# Design review of a minibinder against a DUF1330 domain protein

The target is a DUF1330 domain-containing protein from Alphaproteobacteria. Its binding site consists of one face of a helix, where charged side chains surround a small hydrophobic patch, and neighbouring strands that carry lysine and arginine.

Target sequence: MKGYWVCIYEKIHNEEKLKDYALKAKPAVEKFSGKFIIRGGKNRTNDGINSPRTVVVEFPDYNTAIECYDSKDYKEAHNILIGHAERHHQIVEGS

Starting design, an 84-residue minibinder: SNMSPLERRYRELYRRMSQLLAEAMENLKDEAYFDRLLNEISALYPEAMAVAAESERQGGPELVLNDEWSVPEQMEWLRRKRAQ

Backbone model:
């Protein structure tokens, strides 16, 4: 069963920091065989808090998705974003 | 799932370009090294596009899609950051 990062942004306070984060995060994710399947595509919020950006990453399994998030490389990328965006980041096992 | 050899090659090229872009961001103040990194990306990008196109001609899935921020756009972003 695949593992997924499901990330729904609520607010983006600094677009430049988001782009810096994205540049560093991408190779960190790919190192763990993560594949971006949704990344900031056109969206519509029907219910709940409006979201300008959704990112979904598919990993080989749930544990690999966890290991990526906890990795040194990803934490370094993530530090760029902290304080500059508000998001719900969830790791879930697929069917 | 099984990837075709062309899909695997595309993902390897794209992963390499992602690594080079991140490295360039870490070296904004080293003009010579920064330029060499971007030149390498520029050399890889046409090959990646050719591989993706050939994969599609052979009946494979579209490989170049849903990238909110293309490699050329990321390179331009990095050049602007250097100029700041």
């Amino acid at each position: 069963m695949k593992g997924y990062w499901v990330c729904i942004y609520e607010k983006i306070h600094n677009e430049e920091k988001l782009k810096d984060y994205a540049l560093k995060a991408k190779p960190a994710v790919e190192k763990f065989s993560g594949k971006f399947i949704i990344r900031g595509g056109k969206n519509r919020t029907n219910d709940g808090i409006n979201s300008p950006r959704t990112v979904v990453v598919e990993f080989p399994d749930y544990n690999t998705a966890i290991e990526c998030y906890d990795s040194k490389d990803y934490k370094e990328a993530h530090n760029i974003l902290i304080g500059h965006a508000e998001r719900h980041h969830q790791i879930v096992e697929g069917s | 799932s099984n990837m075709s050899p062309l899909e695997r090659r595309y993902r390897e090229l794209y992963r390499r370009m992602s690594q080079l872009l991140a490295e360039a961001m870490e070296n904004l103040k080293d003009e010579a090294y920064f330029d060499r990194l971007l030149n390498e990306i520029s050399a890889l990008y046409p090959e990646a596009m050719a591989v993706a196109a050939e994969s599609e001609r052979q009946g494979g899935p579209e490989l170049v899609l849903n990238d909110e921020w293309s490699v050329p756009e990321q390179m331009e972003w990095l050049r602007r950051k250097r100029a700041q």

All structures and binding outcomes here are computed predictions, and none comes from an assay.

In the starting design, Leu21 and Met25 of binder helix 1, Trp69 of the loop, and Gln74 and Leu78 of helix 3 gather around target Leu23. Polar contacts lie around them, including salt bridges from binder Glu26 to target Lys24 and from binder Lys81 to target Asp20. Mutations are always in the binder. Each mutant is made from, and compared with, the best design so far, called the reference.

Mutant 1. Glutamine goes in place of Ala22, a helix 1 residue that rests against target Pro27. The mutant is predicted to bind far worse, and the starting design remains the reference. The binder cannot be placed on the target with confidence, so there are no reliable new contacts to explain the loss.

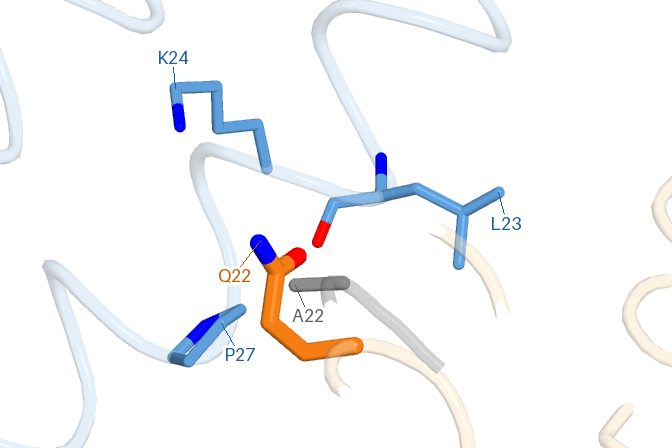
Glutamine (orange) in place of Ala22 (gray), with target Leu23, Lys24 and Pro27 in blue. Throughout, dashed lines are the polar contacts of just the one model drawn; the description keeps to bonds found in a majority of the models.

Mutant 2. This mutant has glutamate in place of Tyr14, which from helix 1 lies against target Lys26 and hydrogen-bonds to it. The modelled interaction gets much stronger, and Glu14 is carried forward. The glutamate forms a salt bridge with Lys26 and touches target Glu30, so the charge pairing probably outweighs the repulsion between the acids. Elsewhere, binder Ser18 gains a hydrogen bond to Lys26, binder Arg11 and Leu65 meet target Lys35 and Arg39 respectively, and binder Asp67 loses its bridge to Arg39.

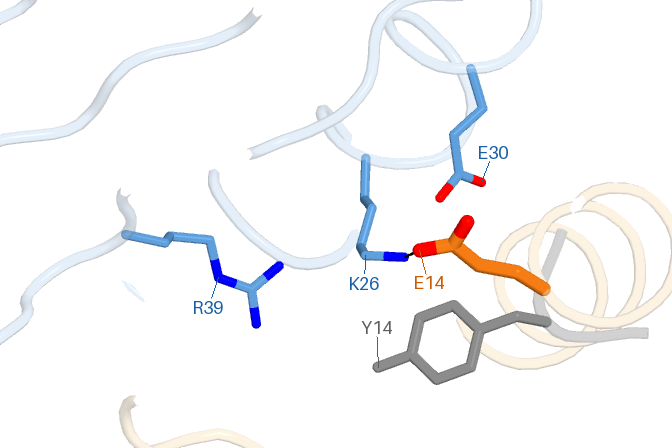
Glutamate in place of Tyr14, with target Lys26, Glu30 and Arg39.

Mutant 3. Leucine is put in place of Glu68, a loop residue that leans on target Arg39 and pairs with target Arg53. Predicted binding is about the same, and the mutation is not kept. Leu68 only grazes target Lys19, Arg39 and Arg53, while binder Trp77 gains a hydrogen bond to target Asp20. The glutamate's salt bridge may be worth little, as is common for charge pairs exposed to water.

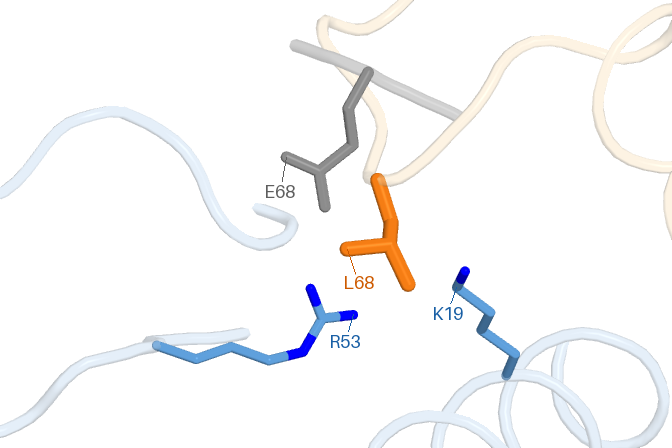
Leucine in place of Glu68, with the old binder laid onto the new pose and target Lys19 and Arg53 shown.

Mutant 4. Asparagine goes in place of Gln84, the binder's last residue, which has no stable contact with the target. The prediction is essentially unchanged and the reference stands. Asn84 is just as detached, which probably explains the result. Binder Asp67 regains its bridge to target Arg39 and binder Trp69 meets target Ala22, without evident benefit.

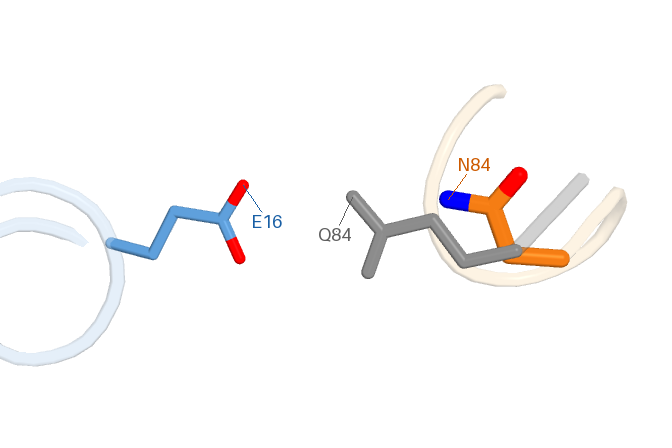
Asparagine in place of Gln84, with target Glu16.

Mutant 5. The mutation is tyrosine in place of Trp77, whose ring extends from helix 3 to lie on target Lys19. It comes out ahead in the prediction, and Tyr77 joins Glu14 in the reference. The tyrosine keeps the Lys19 contact, reaches target Leu23, and hydrogen-bonds to target Asp20 and the backbone of target Glu16. Binder Asp67 also pairs with target Arg39 again. A smaller ring tipped with a hydroxyl seems to suit this border between hydrophobic and polar surface.

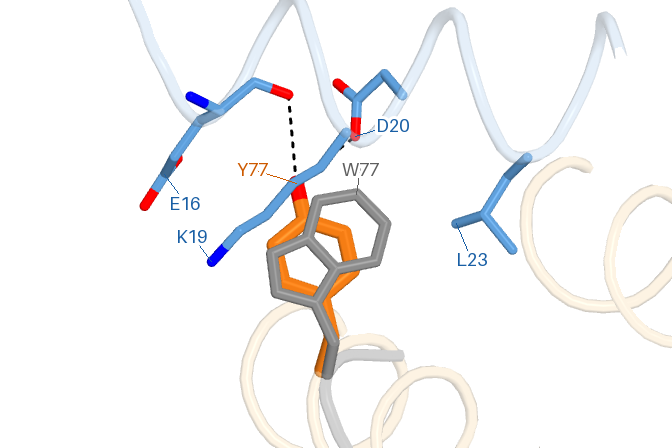
Tyrosine in place of Trp77, with target Glu16, Lys19, Asp20 and Leu23.

Mutant 6. Glutamate goes in place of both Ser18 and Asp67. On helix 1, the serine hydrogen-bonds to target Lys26 and Glu30 and sits against Pro27, while the loop aspartate forms a salt bridge with target Arg39. The pair is expected to hurt binding badly and is dropped. Both glutamates pair with Lys26, leaving position 67 without its Arg39 bridge and putting Glu18 near the like charge of Glu30. Binder Arg11 and Glu14 lose their packing on target Lys35 and Glu30 respectively. Too many acids may be crowding one lysine, though the two mutations cannot be judged separately.

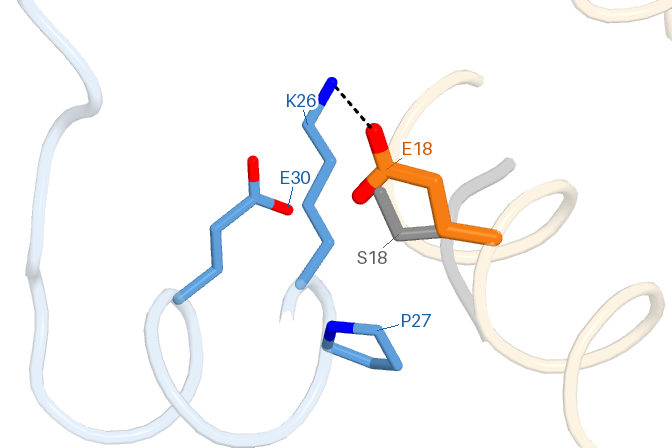
Glutamate in place of Ser18, with target Lys26, Pro27 and Glu30.

Mutant 7. This mutant combines tryptophan in place of Arg15 with phenylalanine in place of Leu65. The helix 1 arginine only brushes target Glu30 and Lys31, whereas the loop leucine rests on target strand residues Phe36, Ile37 and Arg39. The modelled interaction gets weaker, and neither mutation is kept. Trp15 lies against Glu30 and Lys31, and Phe65 moves to target Lys26, making a backbone hydrogen bond. Among other shifts, binder Trp69 loses target Leu23. Displacement of the loop from the strand is a plausible cause, but either mutation could be responsible.

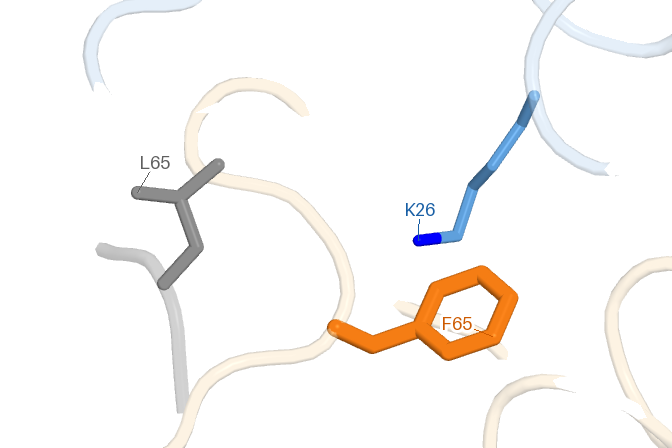
Phenylalanine in place of Leu65 beside target Lys26, with the old binder laid onto the new pose.

Mutant 8. Lysine is put in place of Met25, which reaches from helix 1 across target Asp20, Leu23 and Lys24. The mutant comes out level in the prediction, so methionine stays. Lys25 still touches Asp20 and Leu23 and adds a salt bridge to Asp20, and binder Lys81 pairs with target Glu16. These gains may be offset by lost packing, since position 25 leaves Lys24 and binder Leu21 leaves Leu23.

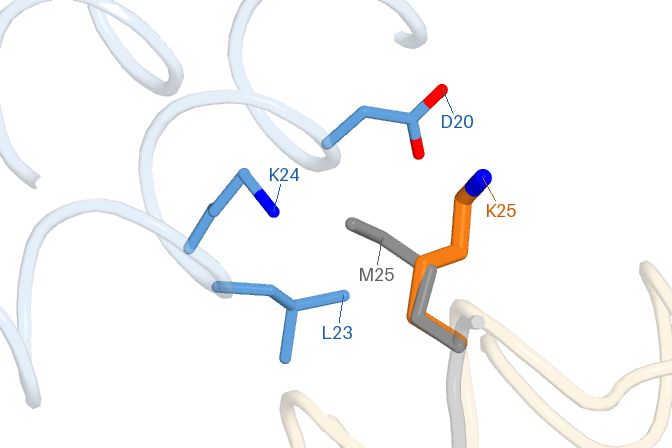
Lysine in place of Met25, with target Asp20, Leu23 and Lys24.

Mutant 9. Helix 1 receives tryptophan in place of Ala22 and threonine in place of Glu26. In this reference the alanine scarcely reaches target Leu23, Lys24 and Pro27, and the glutamate pairs with Lys24. Predicted binding hardly moves, and the reference is retained. Trp22 settles against Leu23 and Lys24, Thr26 makes no lasting contact, and binder Leu21 and Met25 lose some packing. Gains and losses may cancel. Since tryptophan can fit here, bulk alone is unlikely to explain the result with glutamine in mutant 1.

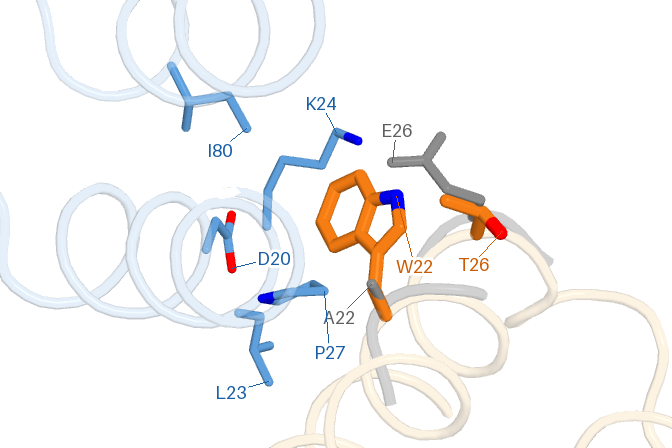
Tryptophan in place of Ala22 and threonine in place of Glu26, with target Asp20, Leu23, Lys24, Pro27 and Ile80.

Mutant 10. Glutamine goes in place of Glu68, which in the present reference only skims target Gly40 and Arg53. The modelled interaction is about as strong as before, and the mutation is set aside. Gln68 makes just a glancing contact with target Arg39. Removing the charge of so loosely engaged a loop residue appears to cost little.

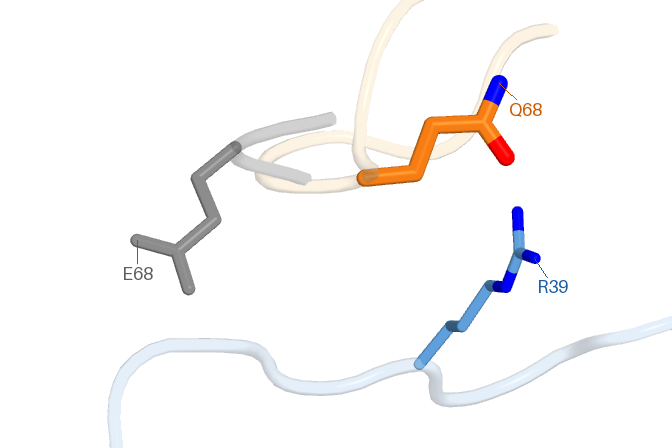
Glutamine in place of Glu68 near target Arg39, with the old binder laid onto the new pose.

Mutant 11. This mutant has methionine in place of Gln19, a helix 1 residue at the fringe of target Pro27. It is expected neither to help nor to hurt, and is not adopted. Met19 has the same marginal contact, so the more hydrophobic side chain probably buries too little surface to matter.

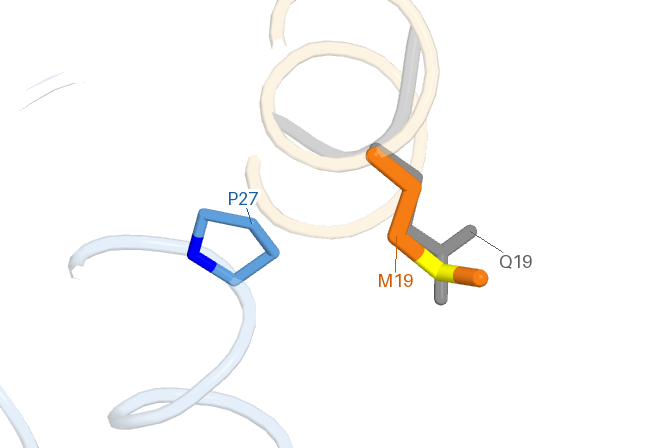
Methionine in place of Gln19, with target Pro27.

Mutant 12. Tyrosine goes in place of Glu14 and glutamine in place of Arg15, both on helix 1. The glutamate bridges to target Lys26 and touches Glu30, while the arginine hardly reaches target Glu30 and Lys31. The mutant comes out far behind in the prediction and is discarded. Gln15 rests on Glu30, but Tyr14 makes little contact with Lys26 or Glu30. Binder Ser18 loses its hydrogen bond to Lys26, and binder Leu65 leaves target Phe36 and Ile37. Mutant 2 points to the missing salt bridge as the likely cause, although Gln15 may contribute.

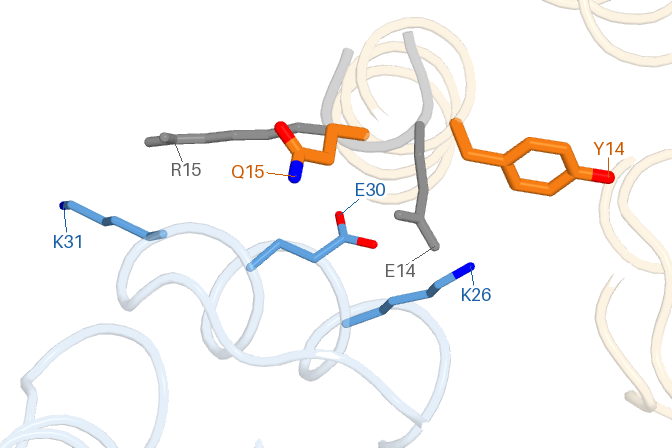
Tyrosine in place of Glu14 and glutamine in place of Arg15, with target Lys26, Glu30 and Lys31.

Mutant 13. Lysine is put in place of Glu68, the loop residue lying just within reach of target Gly40 and Arg53. The mutant is predicted to bind much worse, so the reference holds. Lys68 finds no steady partner, and binder Leu65 loses contact with target Arg39. Because uncharged leucine and glutamine are tolerated here, the likely problem is repulsion between the new positive charge and target Arg39 and Arg53.

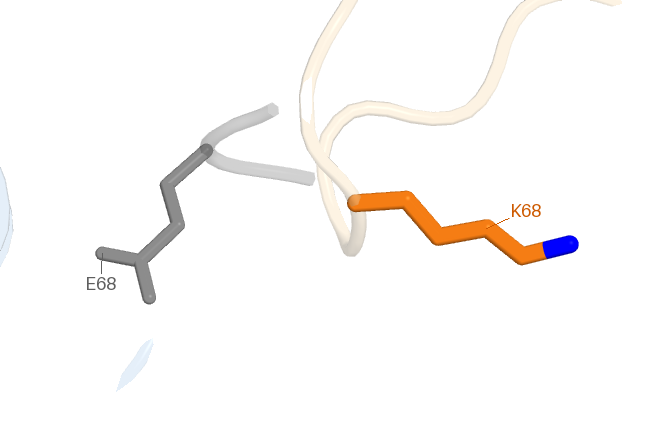
Lysine in place of Glu68, with the old binder laid onto the new pose and no target residue close enough to draw.

Mutant 14. Helix 1 takes aspartate in place of Glu14, the partner of target Lys26, and leucine in place of Met25, which covers target Asp20, Leu23 and Lys24. The prediction shows no real change, and the pair is not carried forward. Asp14 keeps the salt bridge and Leu25 covers the same residues, which suggests that both preserve the chemistry that matters. Nearby, binder Ser18 trades contacts with target Pro27 and Glu30 for packing against Lys26, and binder Leu21 leaves Leu23.

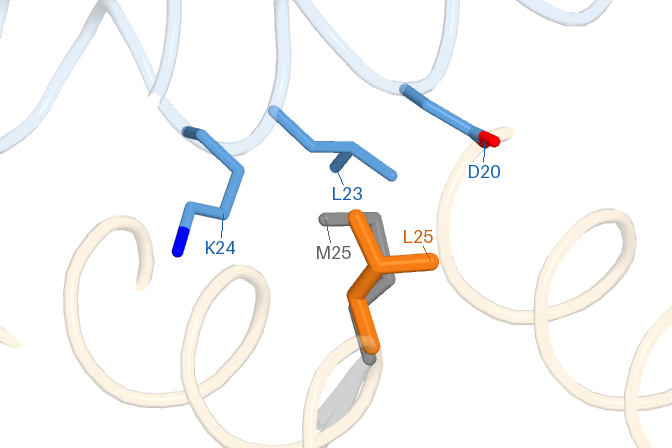
Leucine in place of Met25, with target Asp20, Leu23 and Lys24.

Mutant 15. Serine goes in place of Ala22, which sits on helix 1 in faint contact with target Leu23, Lys24 and Pro27. Modelled binding stays about the same, and alanine is retained. Ser22 is equally peripheral, and its hydroxyl apparently finds no partner on the target. Binder Asp67 loses its packing against target Arg39 at no evident cost.

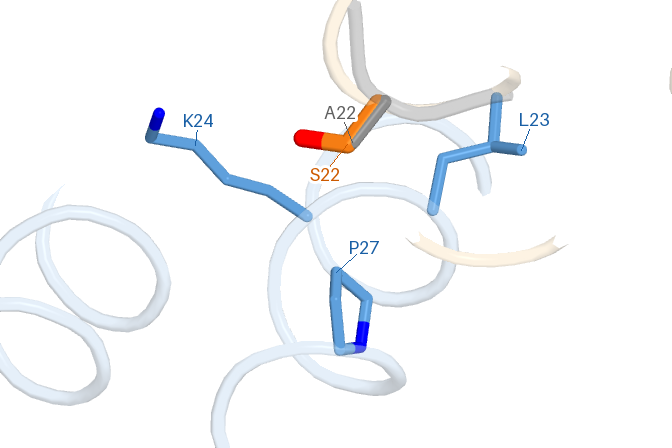
Serine in place of Ala22, with target Leu23, Lys24 and Pro27.

Mutant 16. The mutation is histidine in place of Met25, the helix 1 residue spanning target Asp20, Leu23 and Lys24. The mutant is predicted to bind about as well as the reference and does not replace it. His25 touches Asp20 and Leu23 and hydrogen-bonds to Asp20, but gives up Lys24, while binder Leu21 loses Leu23. As with lysine at this position, a polar gain seems to balance a loss of packing.

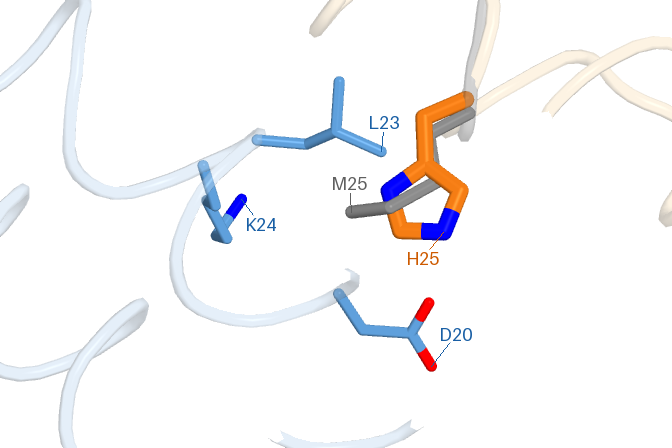
Histidine in place of Met25, with target Asp20, Leu23 and Lys24.

Mutant 17. Lysine goes in place of Glu14, which pairs with target Lys26 and lies against target Glu30. The mutation is expected to hurt binding and is not kept. Lys14 hardly touches either residue and forms no bridge to Glu30. Binder Ser18 rests on Lys26 but loses its hydrogen bond, and binder Leu21 and Leu65 lose target Leu23 and Ile37 respectively. Taken with the tyrosine and aspartate variants, this suggests that position 14 serves mainly to complement the charge of Lys26.

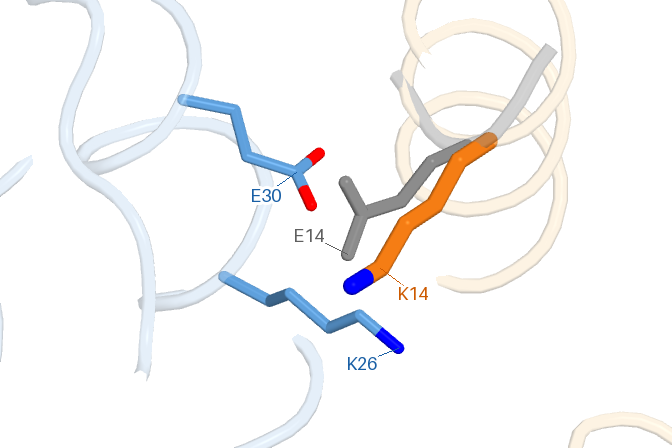
Lysine in place of Glu14, with target Lys26 and Glu30.

Mutant 18. This mutant has aspartate in place of Glu26, the helix 1 partner of target Lys24. The two designs come out even in the prediction, so glutamate stays. Asp26 makes the same salt bridge, probably because the flexible lysine can reach an acid of either length. Binder Leu65 loses its contact with target Phe36.

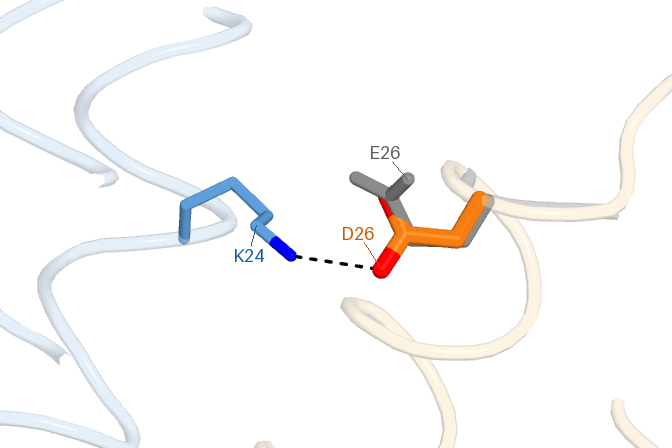
Aspartate in place of Glu26, with target Lys24.

Mutant 19. Leucine goes in place of Met25 and aspartate in place of Glu68. The helix 1 methionine covers target Asp20, Leu23 and Lys24, and the loop glutamate only grazes target Gly40 and Arg53. The mutant is predicted to bind better and becomes the reference. Leu25 keeps the methionine's contacts, while Asp68 sits against Gly40 and forms a salt bridge with Arg53. Binder Lys81 gains a bridge to target Glu16, and binder Leu21 leaves Leu23. The shorter acid may seat the loop more closely, but neither mutation is tested alone, so the credit belongs to the pair.

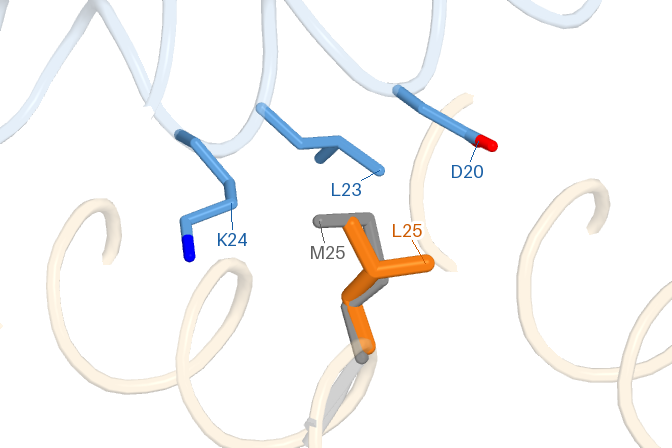
Leucine in place of Met25, shown with target Asp20, Leu23 and Lys24.

The best design overall is mutant 19, with glutamate in place of Tyr14, leucine in place of Met25, aspartate in place of Glu68 and tyrosine in place of Trp77. It is predicted to bind far better than the starting design, and its interface is modelled with confidence.

Final sequence: SNMSPLERRYRELERRMSQLLAEALENLKDEAYFDRLLNEISALYPEAMAVAAESERQGGPELVLNDDWSVPEQMEYLRRKRAQ

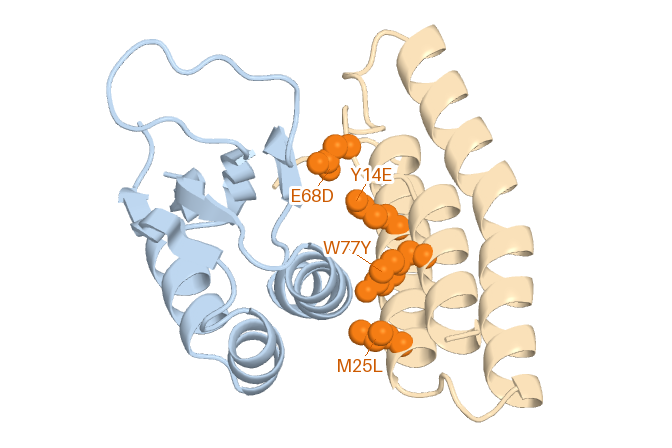
The whole final complex, with the target in pale blue, the binder in pale orange and the side chains that differ from the start as orange spheres.

Along the target helix, the predictions favor a binder that covers Leu23 and complements the charges around it. Binder Leu25, Trp69, Gln74, Tyr77 and Leu78 provide the cover. The clearest individual preferences are an acid at binder position 14, paired with target Lys26, and tyrosine over tryptophan at position 77, where it combines packing with hydrogen bonds to target Glu16 and Asp20. The small, neutral Ser18 of the binder links target Lys26 and Glu30, and binder Lys81 pairs with the acidic end of the site. Position 25 accepts several side chains, all of which keep contact with target Asp20 and Leu23.

At the target strands, the predictions favor an acidic binder loop with a hydrophobic anchor: Leu65 on target Phe36 and Ile37, Asp67 on target Arg39, and Asp68, favored together with Leu25, on target Arg53. They disfavor lysine at binder positions 14 and 68, tyrosine at 14 and, in the starting design at least, glutamine at 22. They also argue against combining glutamates at 18 and 67, or tryptophan at 15 with phenylalanine at 65. The mutations tried at binder positions 19, 26 and 84 make little predicted difference.